Student: Which surface does this nanobody cover on its target, a Glycomyces HicB family antitoxin from a type II toxin-antitoxin system?

The target is MTYKVTAKAWEHGWELHIEGIGVTQSEGFEDAEAMVRDYLELDGLDSASPIDITFEFRGSDSLQAA

The starting nanobody is QVQLQESGGGLVQAGGSLRLSCAASGGTSRLRGMAWFRQAPGKAREFAAGILFRDDSTDYEDSVKGRFTISRDNAKNTMYLQMNSLKPEDTAVYYCAATVILLRRPSRSEDRYDYWGKGTQVTVSS

Predicted structure:
Amino acid sequence: MTYKVTAKAWEHGWELHIEGIGVTQSEGFEDAEAMVRDYLELDGLDSASPIDITFEFRGSDSLQAA
Amino acid sequence: QVQLQESGGGLVQAGGSLRLSCAASGGTSRLRGMAWFRQAPGKAREFAAGILFRDDSTDYEDSVKGRFTISRDNAKNTMYLQMNSLKPEDTAVYYCAATVILLRRPSRSEDRYDYWGKGTQVTVSS
Repeated sequence: MTYKVTAKAWEHGWELHIEGIGVTQSEGFEDAEAMVRDYLELDGLDSASPIDITFEFRGSDSLQAA
Repeated sequence: QVQLQESGGGLVQAGGSLRLSCAASGGTSRLRGMAWFRQAPGKAREFAAGILFRDDSTDYEDSVKGRFTISRDNAKNTMYLQMNSLKPEDTAVYYCAATVILLRRPSRSEDRYDYWGKGTQVTVSS
């Protein structure tokens, strides 16, 4: 399964919007994939097949500005 | 749409106890945590207590630690705040708030909470 995640910077880290699924957050972007996988595991969406996670940044230039 | 309804507020003497309830209804399956905020007269609304649904981890504002206990009943989509040893400075409107964001710790930031109740008044007389 491939999950599309939109990452948005905010005051205390990153909002991670998992398309069609839900929202989580991380303090640093280096933890973003782990937090998304944790969300999917909680909902039972990670058990049957390899999971691929694709990140997209809001505004495409948000990473540089954060 | 998620709706939150507080109950259990009222007038109580200092040293007394109250138990607040917050019932969540509507599309509640996506809720990940809830919290109580309070607004005392003439002051900004501030965090009192929060709980995460995934592991029941909690956080408390320092002035209520040891006196307030947040809990929930997963089967009823209801959060509670047990308030013991109440003081006049606990007088406030208490608001229930809920989030769909999966957090590792309860957030003290209002902007992390997507849904809010209308509030219930707690008045502690000296």

Tutor: It covers strand residues Glu15, Val23, Thr24 and Gln25, helix residues Met35, Asp38, Tyr39 and Leu42, and loop residues including Trp10 and Asp43. Every structure and binding effect here is computed, not measured. Numbering runs sequentially along each chain, without an antibody scheme, and substitutions are always in the binder.

Student: The first round tries R54E+L102G on the starting parent sequence. What happens?

Tutor: Predicted affinity decreases sharply. Arg54 in CDR2 forms a salt bridge with target Asp38, while Leu102 in CDR3 lies against target Thr24, Tyr39 and Leu42. The variant has no reliable pose, but charge repulsion and lost hydrophobic bulk are plausible causes.

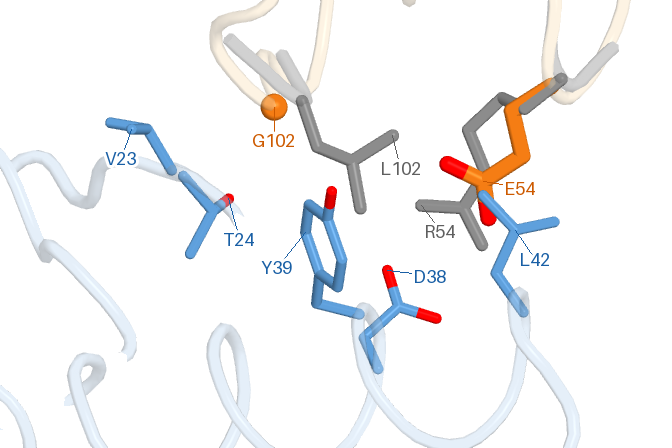
R54E+L102G overlaid on the parent pose near target Val23, Thr24, Asp38, Tyr39 and Leu42, with old side chains gray, new ones orange and target residues blue. The close-ups each come from a single predicted structure, whose polar contacts are dashed; the description keeps to bonds found in a majority of the models.

Student: What about I101V+R112A, both in CDR3?

Tutor: The modelled interface deteriorates greatly. Ile101 rests on target Val23, Thr24 and Gln25. Arg112 touches target Trp10, pairs with Glu15 and hydrogen-bonds to Gln25. The new pose is uncertain, though valine is shorter and alanine cannot supply those polar bonds.

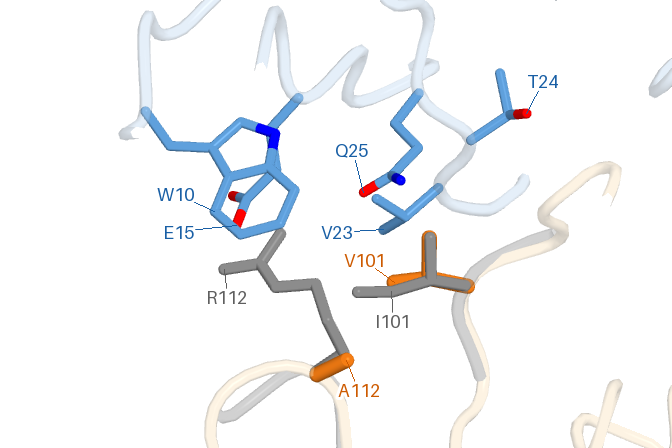
I101V+R112A overlaid on the parent pose near target Trp10, Glu15 and Val23 to Gln25.

Student: And I101T+R112L at the same positions?

Tutor: The predicted effect is negative, with no dependable pose. Threonine makes position 101 smaller and more polar, and leucine has no charge to offer target Glu15; either could matter.

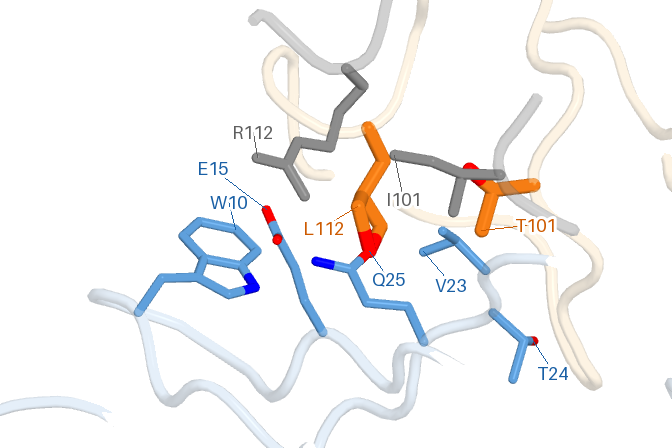
I101T+R112L with target Trp10, Glu15 and Val23 to Gln25.

Student: How does L102M+R104K fare?

Tutor: It is predicted to weaken binding. Arg104 in CDR3 leans on target Met35, beside the patch under Leu102. These substitutions preserve hydrophobicity and charge, and without a trustworthy pose the contacts cannot explain the decline.

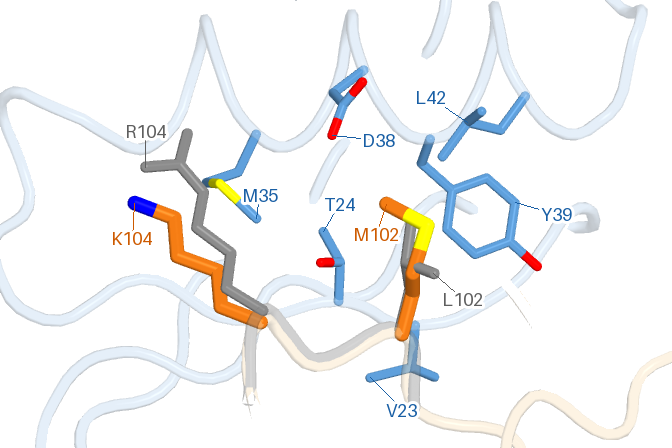
L102M+R104K with target Val23, Thr24, Met35, Asp38, Tyr39 and Leu42.

Student: What does L103F+R104K do?

Tutor: Predicted affinity decreases. Leu103 in CDR3 sits against target Gln25, where a rigid ring might fit poorly. However, the pose is unresolved and the lysine could also be responsible.

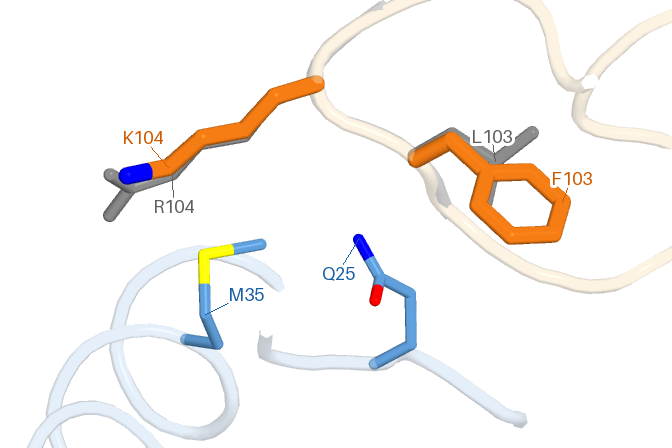
L103F+R104K with target Gln25 and Met35.

Student: What comes of V100Y+S109Y in CDR3?

Tutor: The modelled interface improves greatly, and this becomes the parent sequence. Val100 only grazes target Val23, whereas Tyr100 settles against it. Ser109 has no lasting contact, but Tyr109 reaches target Trp10 and His12. The larger rings probably bury more surface, though their contributions cannot be separated.

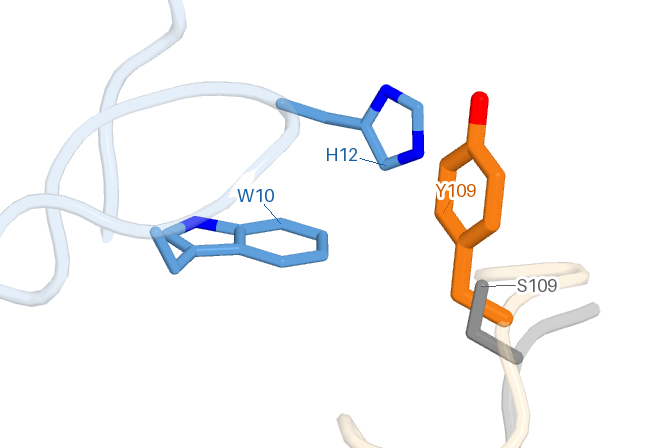
S109Y with target Trp10 and His12.

Student: How does L102F+L103S compare with that parent?

Tutor: The predicted effect is strongly negative. Phe102 keeps the backbone hydrogen bonds to target Val23 and Thr24 and adds contact with Met35. Ser103 still touches target Gln25, but binder Arg112 loses its hydrogen bond there. Leu103 may help organize that area, although the contacts hardly explain so large a drop.

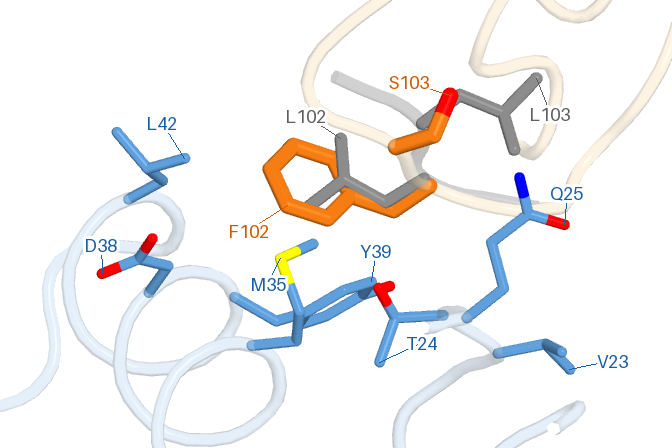
L102F+L103S with target Val23 to Gln25, Met35, Asp38, Tyr39 and Leu42.

Student: And R104I+Y109N?

Tutor: Predicted affinity decreases steeply. In this parent, Arg104 both touches target Met35 and forms a salt bridge with Asp38. No clear pose emerges, but isoleucine lacks the charge, and asparagine lacks a ring to lay against target Trp10 and His12.

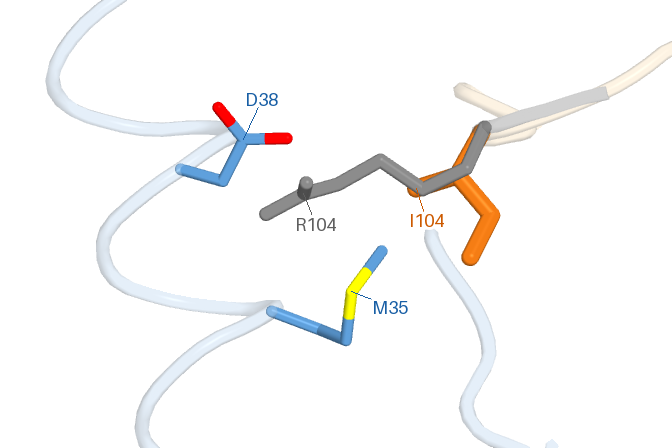
R104I overlaid on the parent pose near target Met35 and Asp38.

Student: What is the outcome of R54L+R112Y?

Tutor: The pair is predicted to weaken binding greatly. It removes the charges that pair with target Asp38 and Glu15, respectively. That is a possible cause, but the variant's placement is too uncertain to tell.

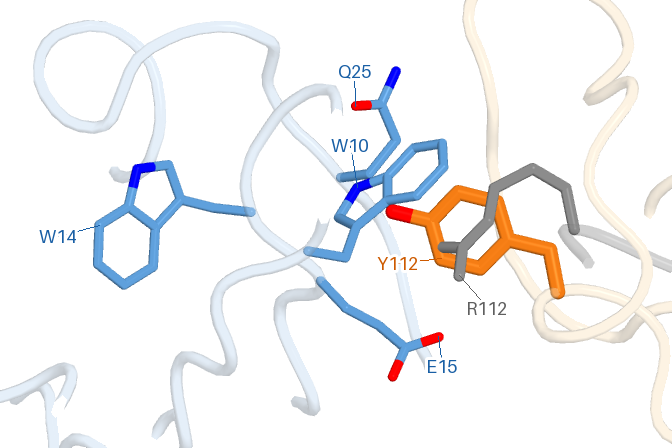
R112Y with target Trp10, Trp14, Glu15 and Gln25.

Student: What about R104K+Y109S?

Tutor: The modelled interface deteriorates. Lys104 only brushes target Met35 and lacks the Asp38 salt bridge, while Ser109 loses target Trp10 and scarcely reaches His12. Both sites loosen, so either may contribute.

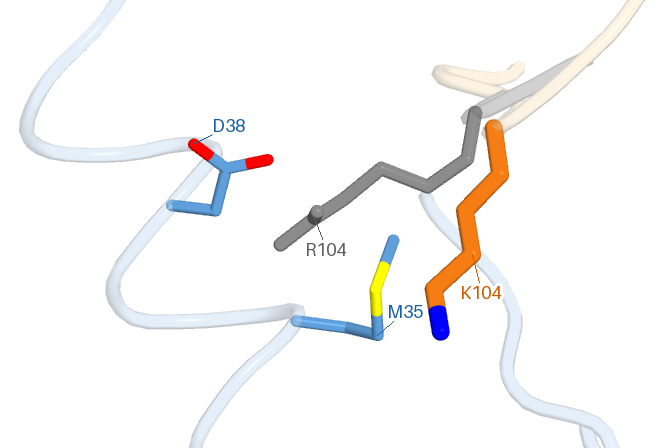
R104K with target Met35 and Asp38.

Student: Where does R54H+L102W lead?

Tutor: Predicted affinity increases, giving a new parent sequence. His54 gives up the salt bridge to target Asp38 and rests against Asp43. Trp102 keeps leucine's backbone bonds and packing, and also spreads over target Met35, Asp38 and Asp43. That coverage may outweigh both the lost bridge and a new close approach between like charges, binder Asp111 and target Glu11. Neither substitution is tested alone.

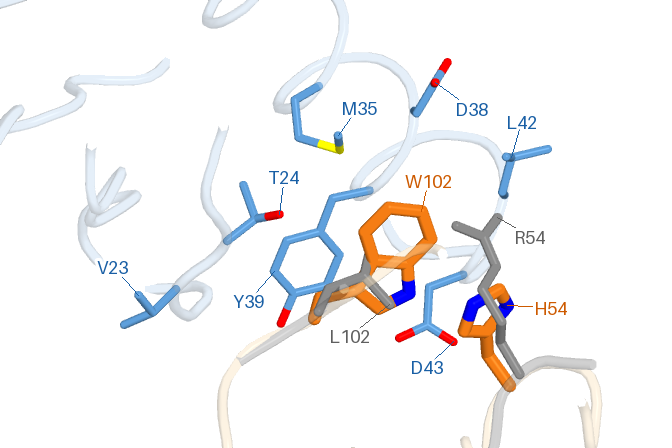
R54H+L102W with target Val23, Thr24, Met35, Asp38, Tyr39, Leu42 and Asp43.

Student: How does R32Y+R112Y do?

Tutor: The predicted effect is heavily negative. Arg32 in CDR1 pairs with target Asp43, as Arg112 does with Glu15. The pose becomes unreliable, perhaps because neutral tyrosines can replace neither salt bridge.

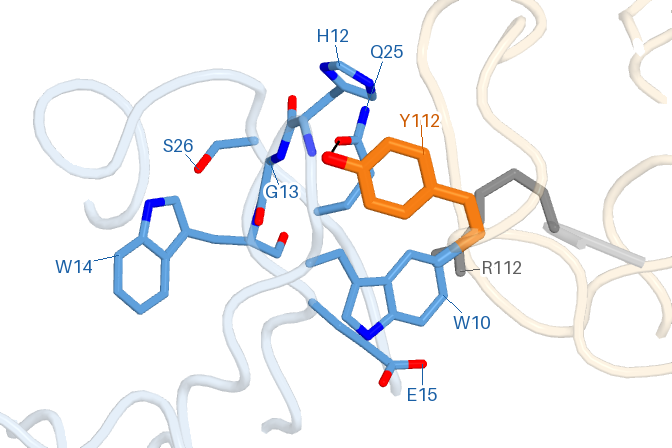
R112Y with target residues including Trp10, His12, Glu15 and Gln25.

Student: And R32E+L103M?

Tutor: Predicted affinity decreases markedly. Glu32 loses the bridge to target Asp43 and just skims Tyr39, and binder Trp102 loses contact with Asp43 too. Met103 still meets target Gln25, so the charge reversal seems the likelier cause, though it is not isolated.

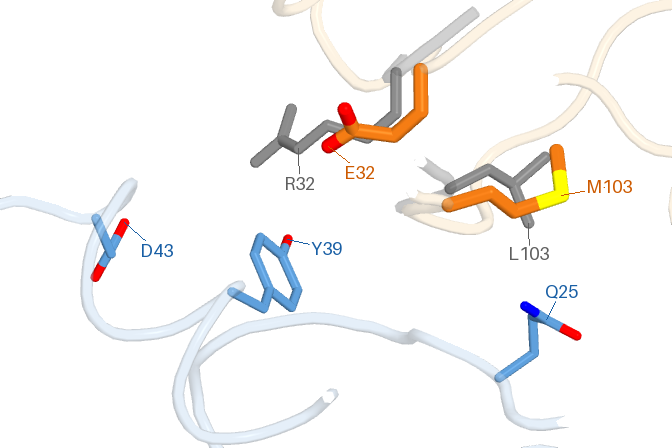
R32E+L103M with target Gln25, Tyr39 and Asp43.

Student: What happens with R32F+Y109L?

Tutor: The modelled interface deteriorates severely, leaving no credible pose. Phenylalanine cannot form the salt bridge to target Asp43, and leucine may match target Trp10 and His12 less well than a flat ring does.

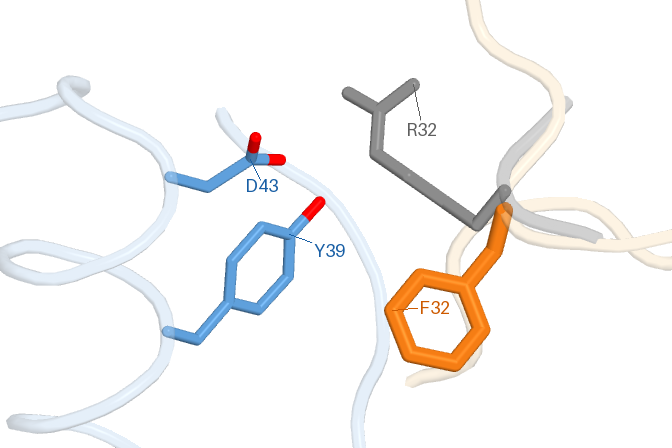
R32F overlaid on the parent pose near target Tyr39 and Asp43.

Student: What does R104K+D114Q give?

Tutor: It is predicted to strengthen binding and becomes the parent sequence. Lys104 keeps the target Met35 contact and Asp38 salt bridge, and now also nestles against Asp38. Position 114 in CDR3 makes no stable target contact before or after, but removing its negative charge may suit this acidic surface. Earlier variants containing R104K fared worse, so lysine cannot simply take the credit.

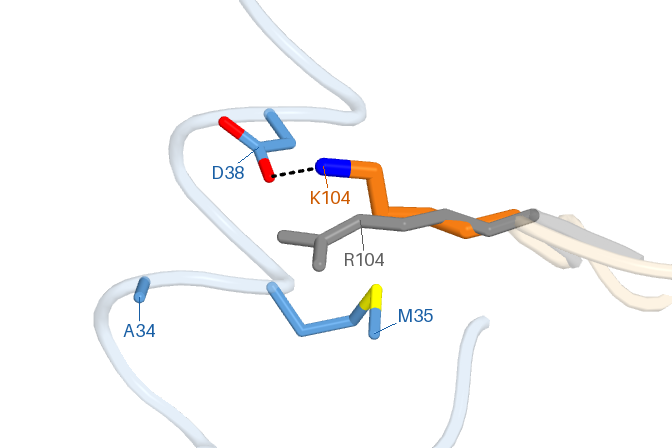
R104K with target Ala34, Met35 and Asp38.

Student: How about I101L+R112N?

Tutor: The predicted effect is negative. Leu101 holds target Val23 and Thr24 but loses Gln25. Asn112 still touches target Trp10 but gives up the bonds to Glu15 and Gln25, probably because it is short and neutral. Binder Tyr109 also slips off Trp10.

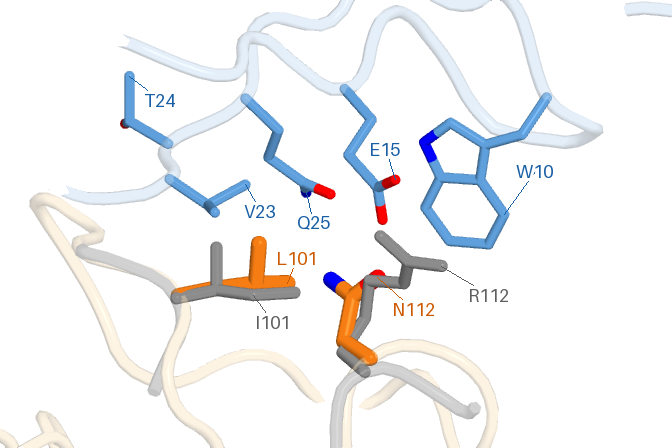
I101L+R112N with target Trp10, Glu15 and Val23 to Gln25.

Student: And Y100D+W102A?

Tutor: Predicted affinity decreases drastically. Asp100 hardly reaches target Val23. Ala102 retains the backbone bonds and touches target Thr24 and Tyr39, but loses Met35, Asp38, Leu42 and Asp43, including tryptophan's hydrogen bond to Asp43. Binder Arg32 also loses its salt bridge. Backbone bonding apparently cannot make up for the missing side chains.

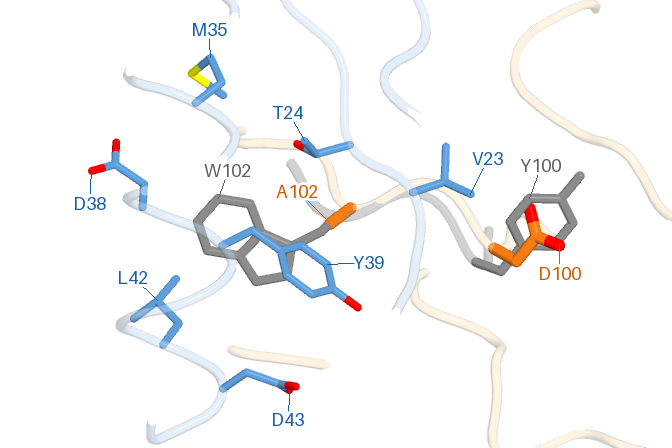
Y100D+W102A with target Val23, Thr24, Met35, Asp38, Tyr39, Leu42 and Asp43.

Student: Which design comes out best overall?

Tutor: The one carrying R54H+V100Y+L102W+R104K+S109Y+D114Q. Its interface is confidently modelled, and its predicted affinity is far above that of the start.

Its sequence is QVQLQESGGGLVQAGGSLRLSCAASGGTSRLRGMAWFRQAPGKAREFAAGILFHDDSTDYEDSVKGRFTISRDNAKNTMYLQMNSLKPEDTAVYYCAATYIWLKRPSRYEDRYQYWGKGTQVTVSS

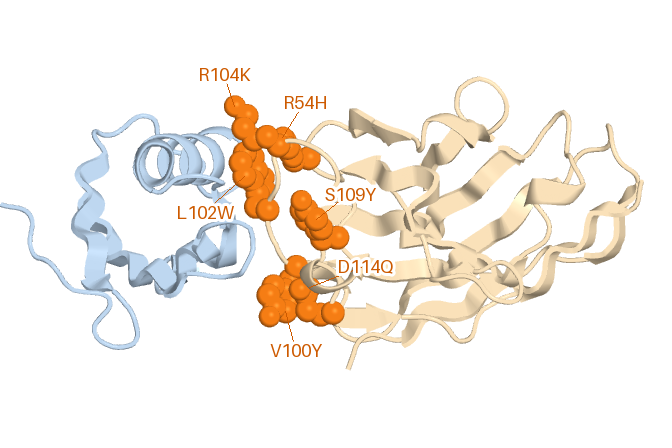
The final complex, with the target pale blue, the binder pale orange and substituted side chains as orange spheres.

Student: So what does this target want from a binder?

Tutor: The predictions favor a CDR3 that hydrogen-bonds through its backbone to target Val23 and Thr24, with Trp102 spanning the helix from Met35 to Asp43. Around it they favor Tyr100 on target Val23, hydrophobic Ile101 and Leu103 along the strand, and Tyr109 against target Trp10 and His12.

They also favor positive charges facing the target's acids: Arg32 at Asp43, lysine or arginine at position 104 beside Asp38, and Arg112 at Glu15, where it also reaches Gln25. Position 54 can do without arginine, at least as histidine alongside Trp102.

They disfavor acidic replacements at 32, 54 or 100, small side chains at 102 or 109, and loss of Arg32 or Arg112. Because every round pairs substitutions, each single-position preference remains an inference.